Mutating a minibinder against an ArpU family regulator

A phenylalanine sits in a loop near the N terminus of the target, an ArpU family transcriptional regulator from Lactobacillus. With a second phenylalanine nearby and a helix bearing charged and aromatic side chains, it forms the site for a 63-residue, two-helix minibinder.

Target sequence: MLLELGGAVQLSFDFEIDYEATARKTDRFLERDLERCLRYSGKHRTDLASPKFDATGATGSHDNTVELKVVRGIDAEAIVQAVALTIDNCSSSGRQPFKQILVARYIHQLPEWAVAEKIGYSTARTRVLKKQALNEFADRFEFYQKKFKIAPIELHIFKN

Starting binder: DKEEERKKMEAYFIRKFEELKKLNDKKERMKKNGDDPEDIQKLRKKIIEEGRELRIEQFEFFN

Co-folded model of the target and the binder:
Amino acid sequence: MLLELGGAVQLSFDFEIDYEATARKTDRFLERDLERCLRYSGKHRTDLASPKFDATGATGSHDNTVELKVVRGIDAEAIVQAVALTIDNCSSSGRQPFKQILVARYIHQLPEWAVAEKIGYSTARTRVLKKQALNEFADRFEFYQKKFKIAPIELHIFKN
Amino acid sequence: DKEEERKKMEAYFIRKFEELKKLNDKKERMKKNGDDPEDIQKLRKKIIEEGRELRIEQFEFFN
């Protein structure tokens, strides 16, 4: 399947991925694991929507930096940065409003009916689009994990 | 020229997609034919690994 995202061709290499299971794991990651990473990094969910999230901010607080470098805190800041960039780079067109869905659902924590109203689709269609957004998140997050050199967080679930 | 290099990389990824699709089609034929489950699983793992590498490479180049 060929996808065009942000004016670039993006090919699907996902022959063995279980889309439903991947969406469920990504949803749990953004709801549960991300909350812990935000706490350890001294950030709030709304910080994820800021374009200047990673500008010198990590070096702006030496006490926060030291706490974040405790065994489990070092990766938390990198994970939060990777999440922010992943969401920012997801598809945002009217037919594929994945960024808007992810921001509304996981940054602003709106209920799904409010997300549907915001993007202008039925609740049923929004549920389908949300699964697609979560799978695109998983794909793009994989790239940003490598870019930030963090320990792999595998969001893809493969078919049996 | 940036436009020409972009077109070359798009052609490269289209070729890689078609190659990976051929592997997946082969795997599906092997499953349908009742071939050795270990050979099917080996091919499945190859498809997964090559797919991951191509996804990352594609984002690295176009992102």
């Amino acid at each position: 399947m060929l996808l065009e995202l942000g004016g670039a061709v993006q090919l699907s290499f996902d022959f063995e991925i279980d889309y439903e299971a991947t969406a469920r794991k990504t949803d749990r990651f953004l709801e549960r694991d991300l909350e812990r990473c935000l706490r350890y990094s001294g950030k709030h969910r709304t910080d994820l929507a800021s374009p200047k999230f990673d500008a010198t901010g990590a070096t702006g607080s030496h006490d926060n930096t030291v706490e974040l470098k405790v065994v489990r805190g070092i990766d938390a800041e990198a994970i939060v940065q990777a999440v922010a960039l992943t969401i920012d780079n997801c598809s945002s067109s009217g037919r594929q409003p994945f960024k808007q869905i992810l921001v509304a659902r996981y940054i602003h924590q709106l209920p799904e009916w409010a997300v549907a109203e915001k993007i202008g689709y039925s609740t049923a269609r929004t549920r389908v689009l949300k699964k697609q957004a979560l799978n695109e998140f998983a794909d793009r997050f994989e790239f940003y994990q490598k870019k930030f050199k963090i320990a792999p967080i595998e969001l893809h679930i493969f078919k049996n | 020229d940036k436009e020409e290099e972009r077109k070359k990389m798009e052609a490269y990824f289209i070729r890689k997609f078609e190659e990976l699709k051929k592997l997946n089609d082969k795997k599906e034929r092997m499953k349908k034919n009742g071939d050795d489950p270990e050979d099917i699983q080996k091919l499945r793992k190859k498809i997964i690994e090559e797919g991951r590498e191509l996804r990352i490479e594609q984002f690295e180049f176009f992102n």

Every structure and binding effect here is a computed estimate, presumably reasonable but never measured. Each design mutates the baseline, the best binder so far.

1. Leu20Val shortens a helix 1 side chain that rests against target Phe13 and Phe15. Compared with the baseline, the variant is predicted to bind about equally well, and leucine stays. Valine keeps the contact with Phe15 but no longer reaches Phe13, which suggests that touching both rings from this position adds little.

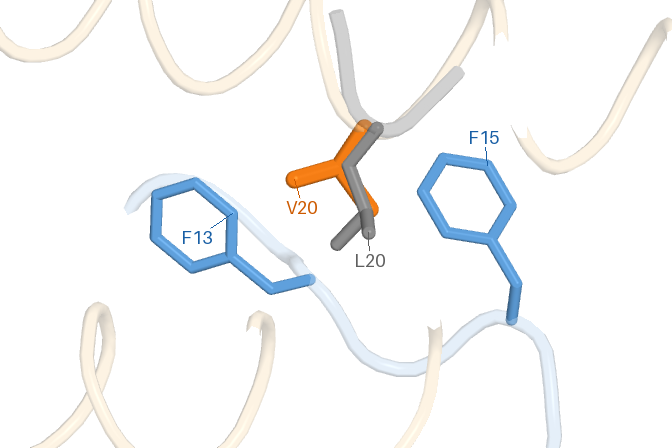
Leu20Val, with the old side chain in gray, the new one in orange, and target Phe13 and Phe15 in blue. These views use one predicted model apiece and draw its polar contacts as dashes; the text counts only contacts that most of the models share.

2. Arg55Ala trims a helix 2 arginine that lies against target Phe13 and Asp139 and forms salt bridges with Asp14, Asp139 and Glu142. For this mutation, predicted binding is far lower, and the baseline stands. The binder can no longer be placed with confidence. A lone methyl group is probably too small to fill the space between the target's loop and helix.

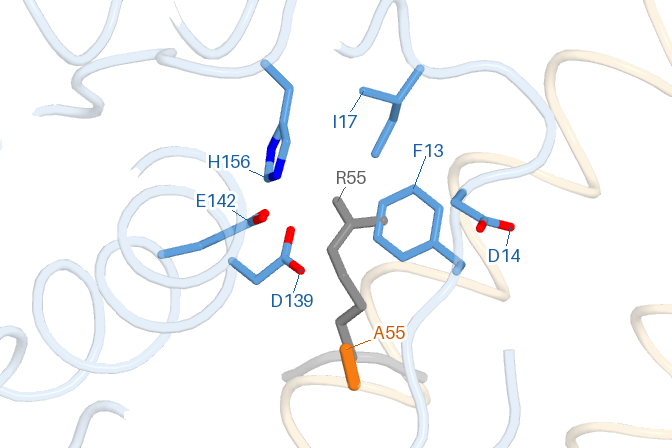
Arg55Ala among target Phe13, Asp14, Asp139 and Glu142.

3. Phe17His/Asn63Asp changes a helix 1 ring that contacts target Leu11, Ser12, Phe13 and Phe15, and the binder's last residue, which hydrogen bonds to target Tyr144. With these mutations, the modelled hold tightens, and both enter the baseline. His17 keeps most of the packing and adds a hydrogen bond to the backbone of target Ser12. Asp63 has no lasting partner, and binder Ile56 leaves target Glu142. A flat ring that also satisfies an exposed backbone group plausibly suits this loop, though neither mutation is tested alone.

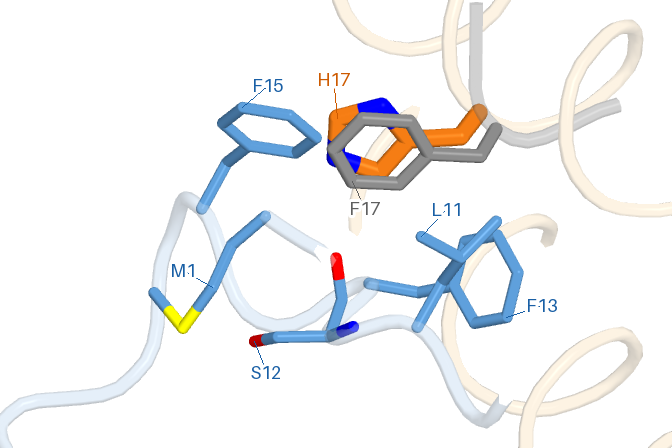
Phe17His beside target Leu11, Ser12, Phe13 and Phe15.

4. Glu10Asn/Phe13Ile/Lys21Tyr alters helix 1, where Glu10 has no stable contact, the binder's Phe13 meets the target's Phe13, and Lys21 lies on target Phe15. Set against the baseline, the variant is predicted to bind worse and is dropped. Asn10 grazes target Val9 and Tyr21 stays on Phe15, but neither Ile13 nor binder Leu54 now packs against target Phe13. Thinner cover of that ring may explain the loss.

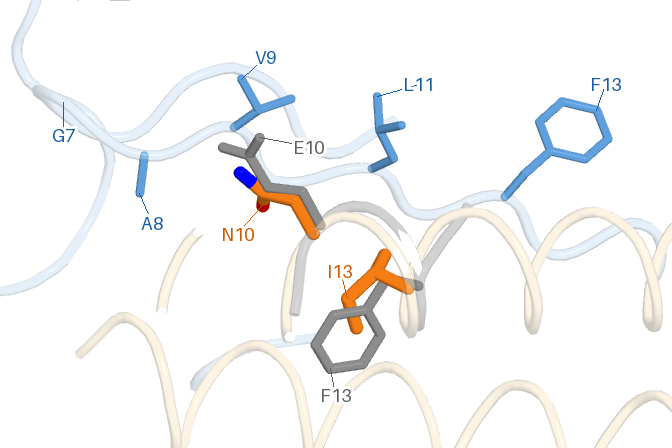
Glu10Asn and Phe13Ile near target Val9, Leu11 and Phe13.

5. Ile14Leu/Asn24Ser/Gly51Ile spans both helices. In helix 1, Ile14 brushes target Leu11 and Asn24 rests on target Phe15, while Gly51 in helix 2 scarcely reaches target Phe13. For this trio, computed binding is higher, and all three are carried forward. Leu14 meets target Leu2, Ser24 keeps Phe15 and hydrogen bonds to target Glu16, and Ile51 lies against Phe13 and Glu16. Binder Lys31 gains a hydrogen bond to the backbone of target Asn160, while binder Leu20 loses Phe13 and binder Arg44 loses its salt bridge to Glu16. Filling the gap left by glycine and adding hydrogen bonds probably outweigh these losses.

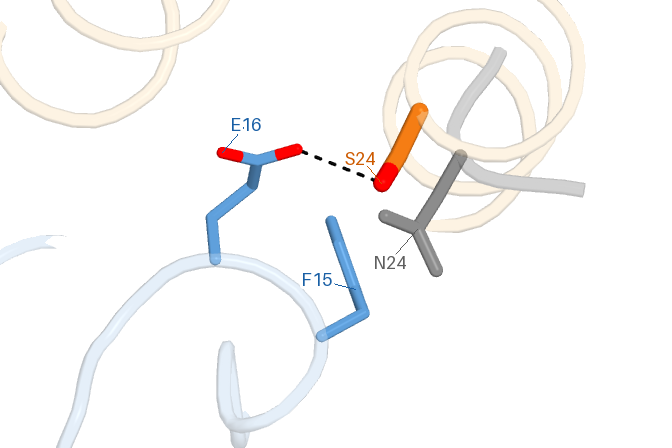
Asn24Ser next to target Phe15 and Glu16.

6. His17Lys/Ser24Tyr/Ile47Tyr replaces the histidine bonded to target Ser12, the serine bonded to target Glu16, and a helix 2 isoleucine that also touches Glu16. With these changes, the predicted hold loosens sharply, so none is kept. No reliable placement emerges. Lysine lacks histidine's flat ring, and two tyrosines may crowd Glu16, but their effects cannot be separated.

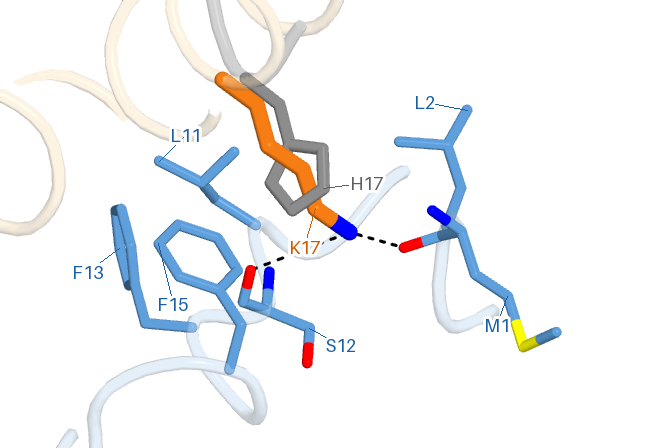
His17Lys with target Leu11, Ser12, Phe13 and Phe15.

7. Phe13Leu/Leu14Tyr/Arg55Ala changes binder Phe13, now skimming target Leu11, along with Leu14, which contacts target Leu2, and Arg55, which pairs with target Asp139 and Glu142. Weighed against the baseline, the variant is predicted to bind far worse and is discarded. Its position on the target is uncertain. Arg55Ala alone has a similar effect in design 2, so this says little about the other two mutations.

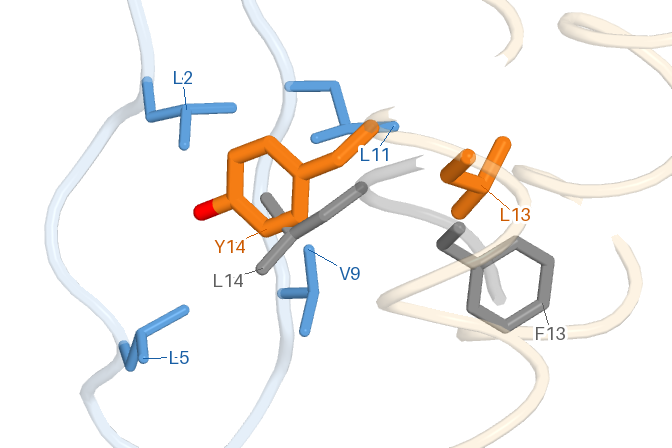
Leu14Tyr and Phe13Leu, laid onto the earlier design's pose, near target Leu2, Leu5, Val9 and Leu11.

8. Glu10Ile/Lys16Arg/Gln58Val replaces Glu10, now against target Val9, Lys16, a helix 1 residue without a regular partner, and Gln58 in helix 2, which hydrogen bonds to the Val9 backbone. For this set, binding is expected to be higher, and it becomes the baseline. Ile10 contacts target Leu5, Val58 contacts target Leu3 and Leu5, and Arg16 stays unengaged. Binder Phe13 and Leu14 also gather on Leu5, and binder Arg6 bonds to the backbone of target Gly6. The new nonpolar side chains seem to offer a patch for the target's N-terminal leucines.

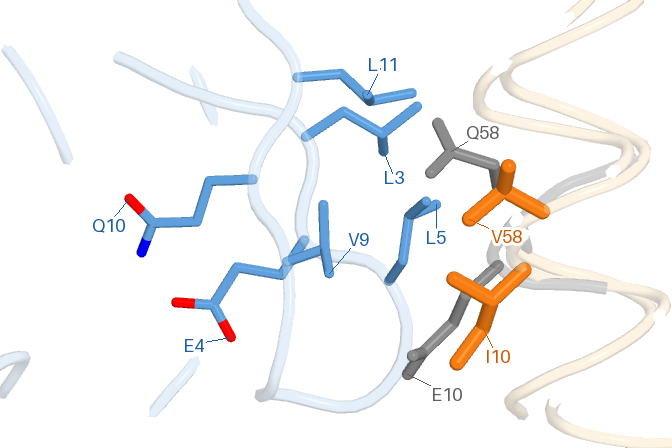
Gln58Val and Glu10Ile with target Leu3, Leu5 and Val9.

9. Lys31Ala shortens a helix 1 lysine that, in this baseline, only brushes target Asn160. With alanine, the modelled hold is essentially unchanged, and lysine remains. Ala31 makes no persistent contact, so this link to the end of the target chain appears to contribute little.

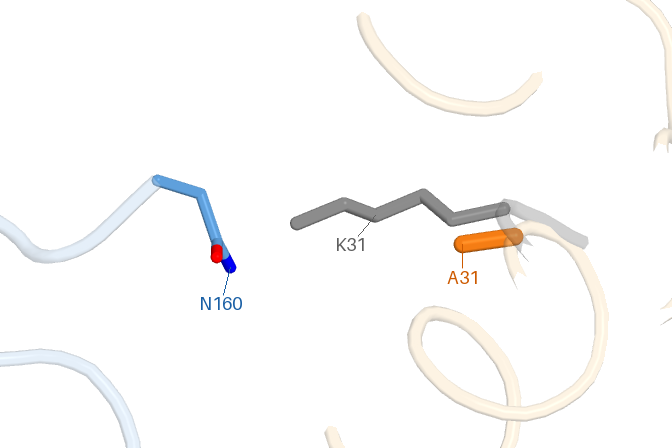
Lys31Ala beside target Asn160.

10. Arg55Ile replaces the arginine that now touches target Leu3, Asp139 and His156 and forms salt bridges with Asp139 and Glu142. Compared with the baseline, the variant is predicted to bind better and is adopted. Ile55 sits against target Phe13 and Asp139. Nearby, binder Ile51 reaches target Phe158, binder Ile56 regains Glu142, and binder Glu60 forms a salt bridge with target Lys146. Read alongside the alanine result, this suggests that the position needs bulk more than charge, and that a compact hydrophobic group lets helix 2 settle better.

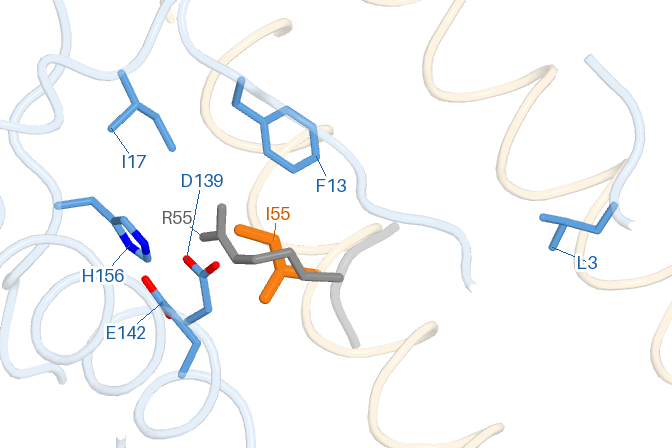
Arg55Ile among target Phe13, Asp139, Glu142 and His156.

11. Glu60Met removes the charge from a helix 2 residue that leans on target Phe143 and pairs with target Lys146. For Glu60Met, predicted binding is steady, and glutamate stays. Methionine keeps the ring contact without the salt bridge. Either that bridge is worth little, or a more hydrophobic contact makes up for it.

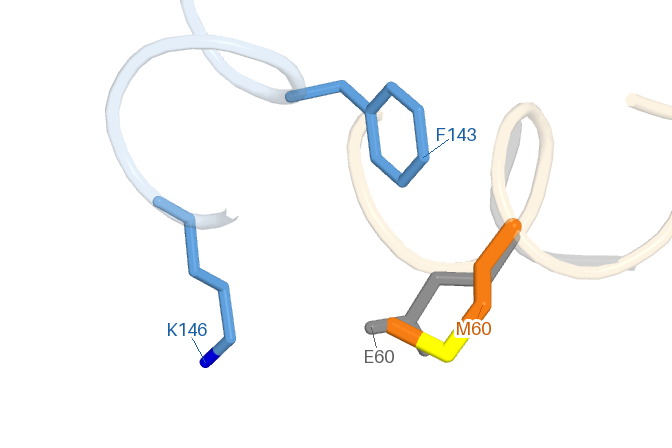
Glu60Met next to target Phe143 and Lys146.

12. His17Phe/Lys21Ile restores the original ring in place of the histidine bonded to target Ser12, and replaces the lysine lying on target Phe15. With this pair, the computed hold loosens greatly, and the baseline is retained. There is no dependable model of the complex. Phenylalanine cannot make histidine's hydrogen bond, but the starting binder forms an interface with Phe17, so the shorter, branched Ile21 may share responsibility.

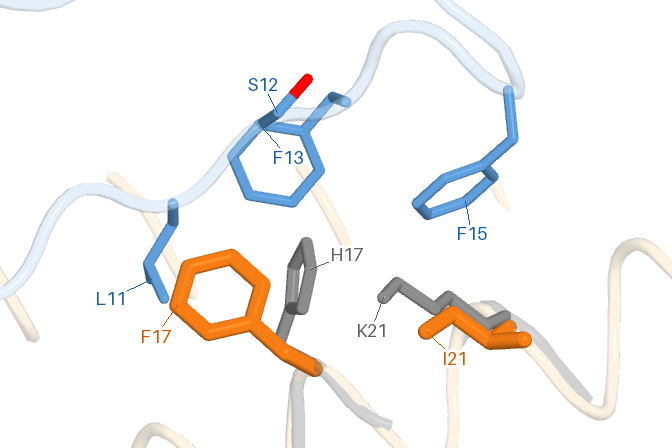
His17Phe and Lys21Ile, laid onto the earlier design's pose, with target Leu11, Ser12, Phe13 and Phe15.

13. Leu20Asn/Arg44Pro/Leu54Phe changes the leucine on target Phe15 and two helix 2 residues: Arg44, bonded to the backbone of target Lys159, and Leu54, on target Phe13. Against the baseline, the variant is predicted to bind far worse and is set aside. Its contacts cannot be assigned reliably. Proline may disrupt the helix, asparagine puts a polar group beside a ring, and phenylalanine may be too large, so any of them could contribute.

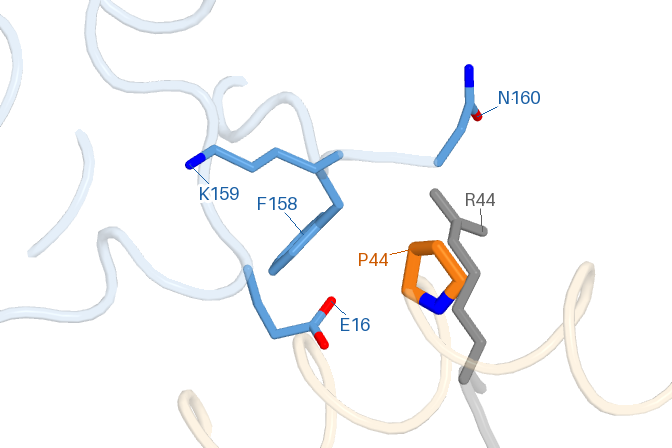
Arg44Pro near target Glu16, Phe158, Lys159 and Asn160.

14. Ser24Asp/Arg44Asn/Phe59Ala alters the hydrogen bond partners of target Glu16 and Lys159, plus a helix 2 ring lying across target Asp139, Arg140 and Phe143. For this combination, expected binding is much lower, and nothing carries forward. No trustworthy arrangement is found. Asp24 may repel Glu16, Asn44 may fall short of Lys159, and Ala59 presumably gives up a broad packing surface.

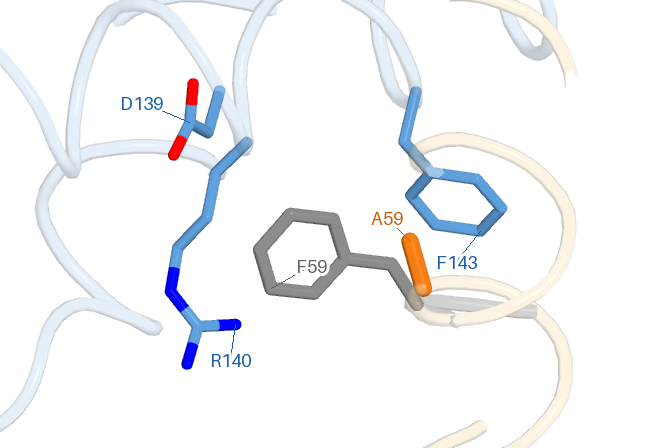
Phe59Ala with target Asp139, Arg140 and Phe143.

15. Ile47Arg/Glu60Leu replaces the isoleucine on target Glu16 and the glutamate that meets target Phe143 and Lys146. With both in place, the predicted hold loosens, and the baseline stands. Arg47 forms a salt bridge with Glu16, but binder Ser24 loses its contacts there and binder Lys27 loses its own bridge. Leu60 keeps only Phe143. Since design 11 tolerates an uncharged residue at position 60, displacing the existing partners of Glu16 is the likelier cost.

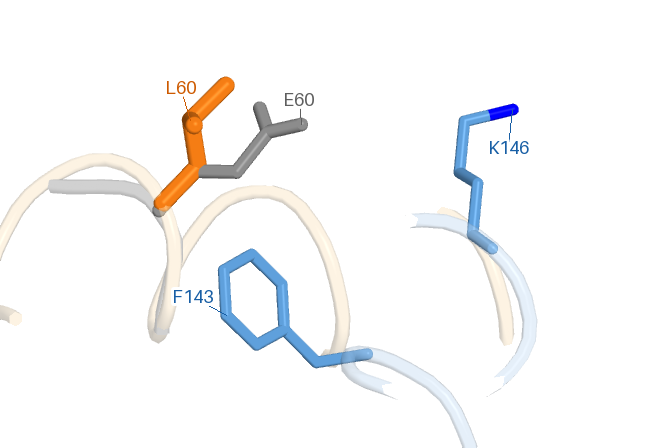
Glu60Leu beside target Phe143 and Lys146.

16. Lys21Asp/Leu54Ile/Asp63Ala changes the lysine on target Phe15, the leucine on target Phe13, and the terminal aspartate, which skims target Asn89, Arg140, Phe143 and Tyr144. Compared with the baseline, the variant is predicted to bind far worse and is not kept. Asp21 and Ala63 have no lasting contacts, and Ile54 hardly reaches Phe13. Binder His17 also loses Phe15, and binder Glu60 loses its bridge to target Lys146. Uncovering both loop phenylalanines probably accounts for much of the decline.

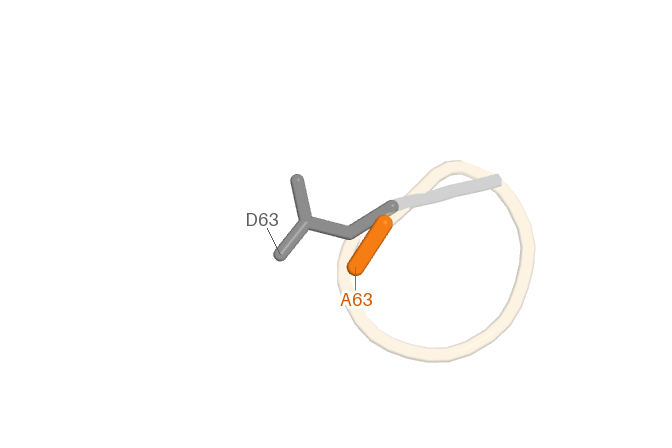
Asp63Ala, with the old binder laid onto the new pose and no target residue close enough to be drawn.

The best binder overall is design 10, which has a confidently modelled interface and is predicted to bind far better than the start. It combines the mutations of designs 3, 5, 8 and 10.

Final binder: DKEEERKKMIAYFLRRHEELKKLSDKKERMKKNGDDPEDIQKLRKKIIEEIRELIIEVFEFFD

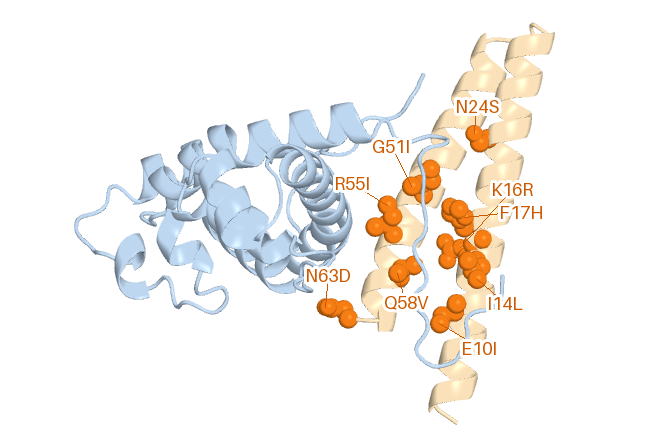
The whole final complex, with the target in pale blue, the binder in pale orange, and side chains that differ from the start as orange spheres.

The predictions favor a binder that covers target Phe13 and Phe15. Aliphatic Ile51, Leu54 and Ile55 of the binder surround the first ring, while Lys21 and a leucine or valine at position 20 line the second. Binder His17 touches both rings and bonds to the loop backbone. Target Glu16 appears well served by the binder's small, polar Ser24 and positive Lys27.

Along the target's helix, the favored binder offers aromatic Phe59, hydrophobic Ile56 and positive Arg52, which pairs with target Glu142 and Glu154. Binder Ile48 and Arg44 engage the target's C-terminal loop. Nonpolar residues at binder positions 10 and 58 accompany a predicted gain, though their contacts do not persist in the final model, and the charges at 31 and 60 seem dispensable.

The predictions most clearly disfavor alanine at binder position 55. With less certainty, because the mutations come in groups, they also argue against replacing His17 or Lys21, shrinking Phe59, putting proline in helix 2, and crowding the partners of target Glu16.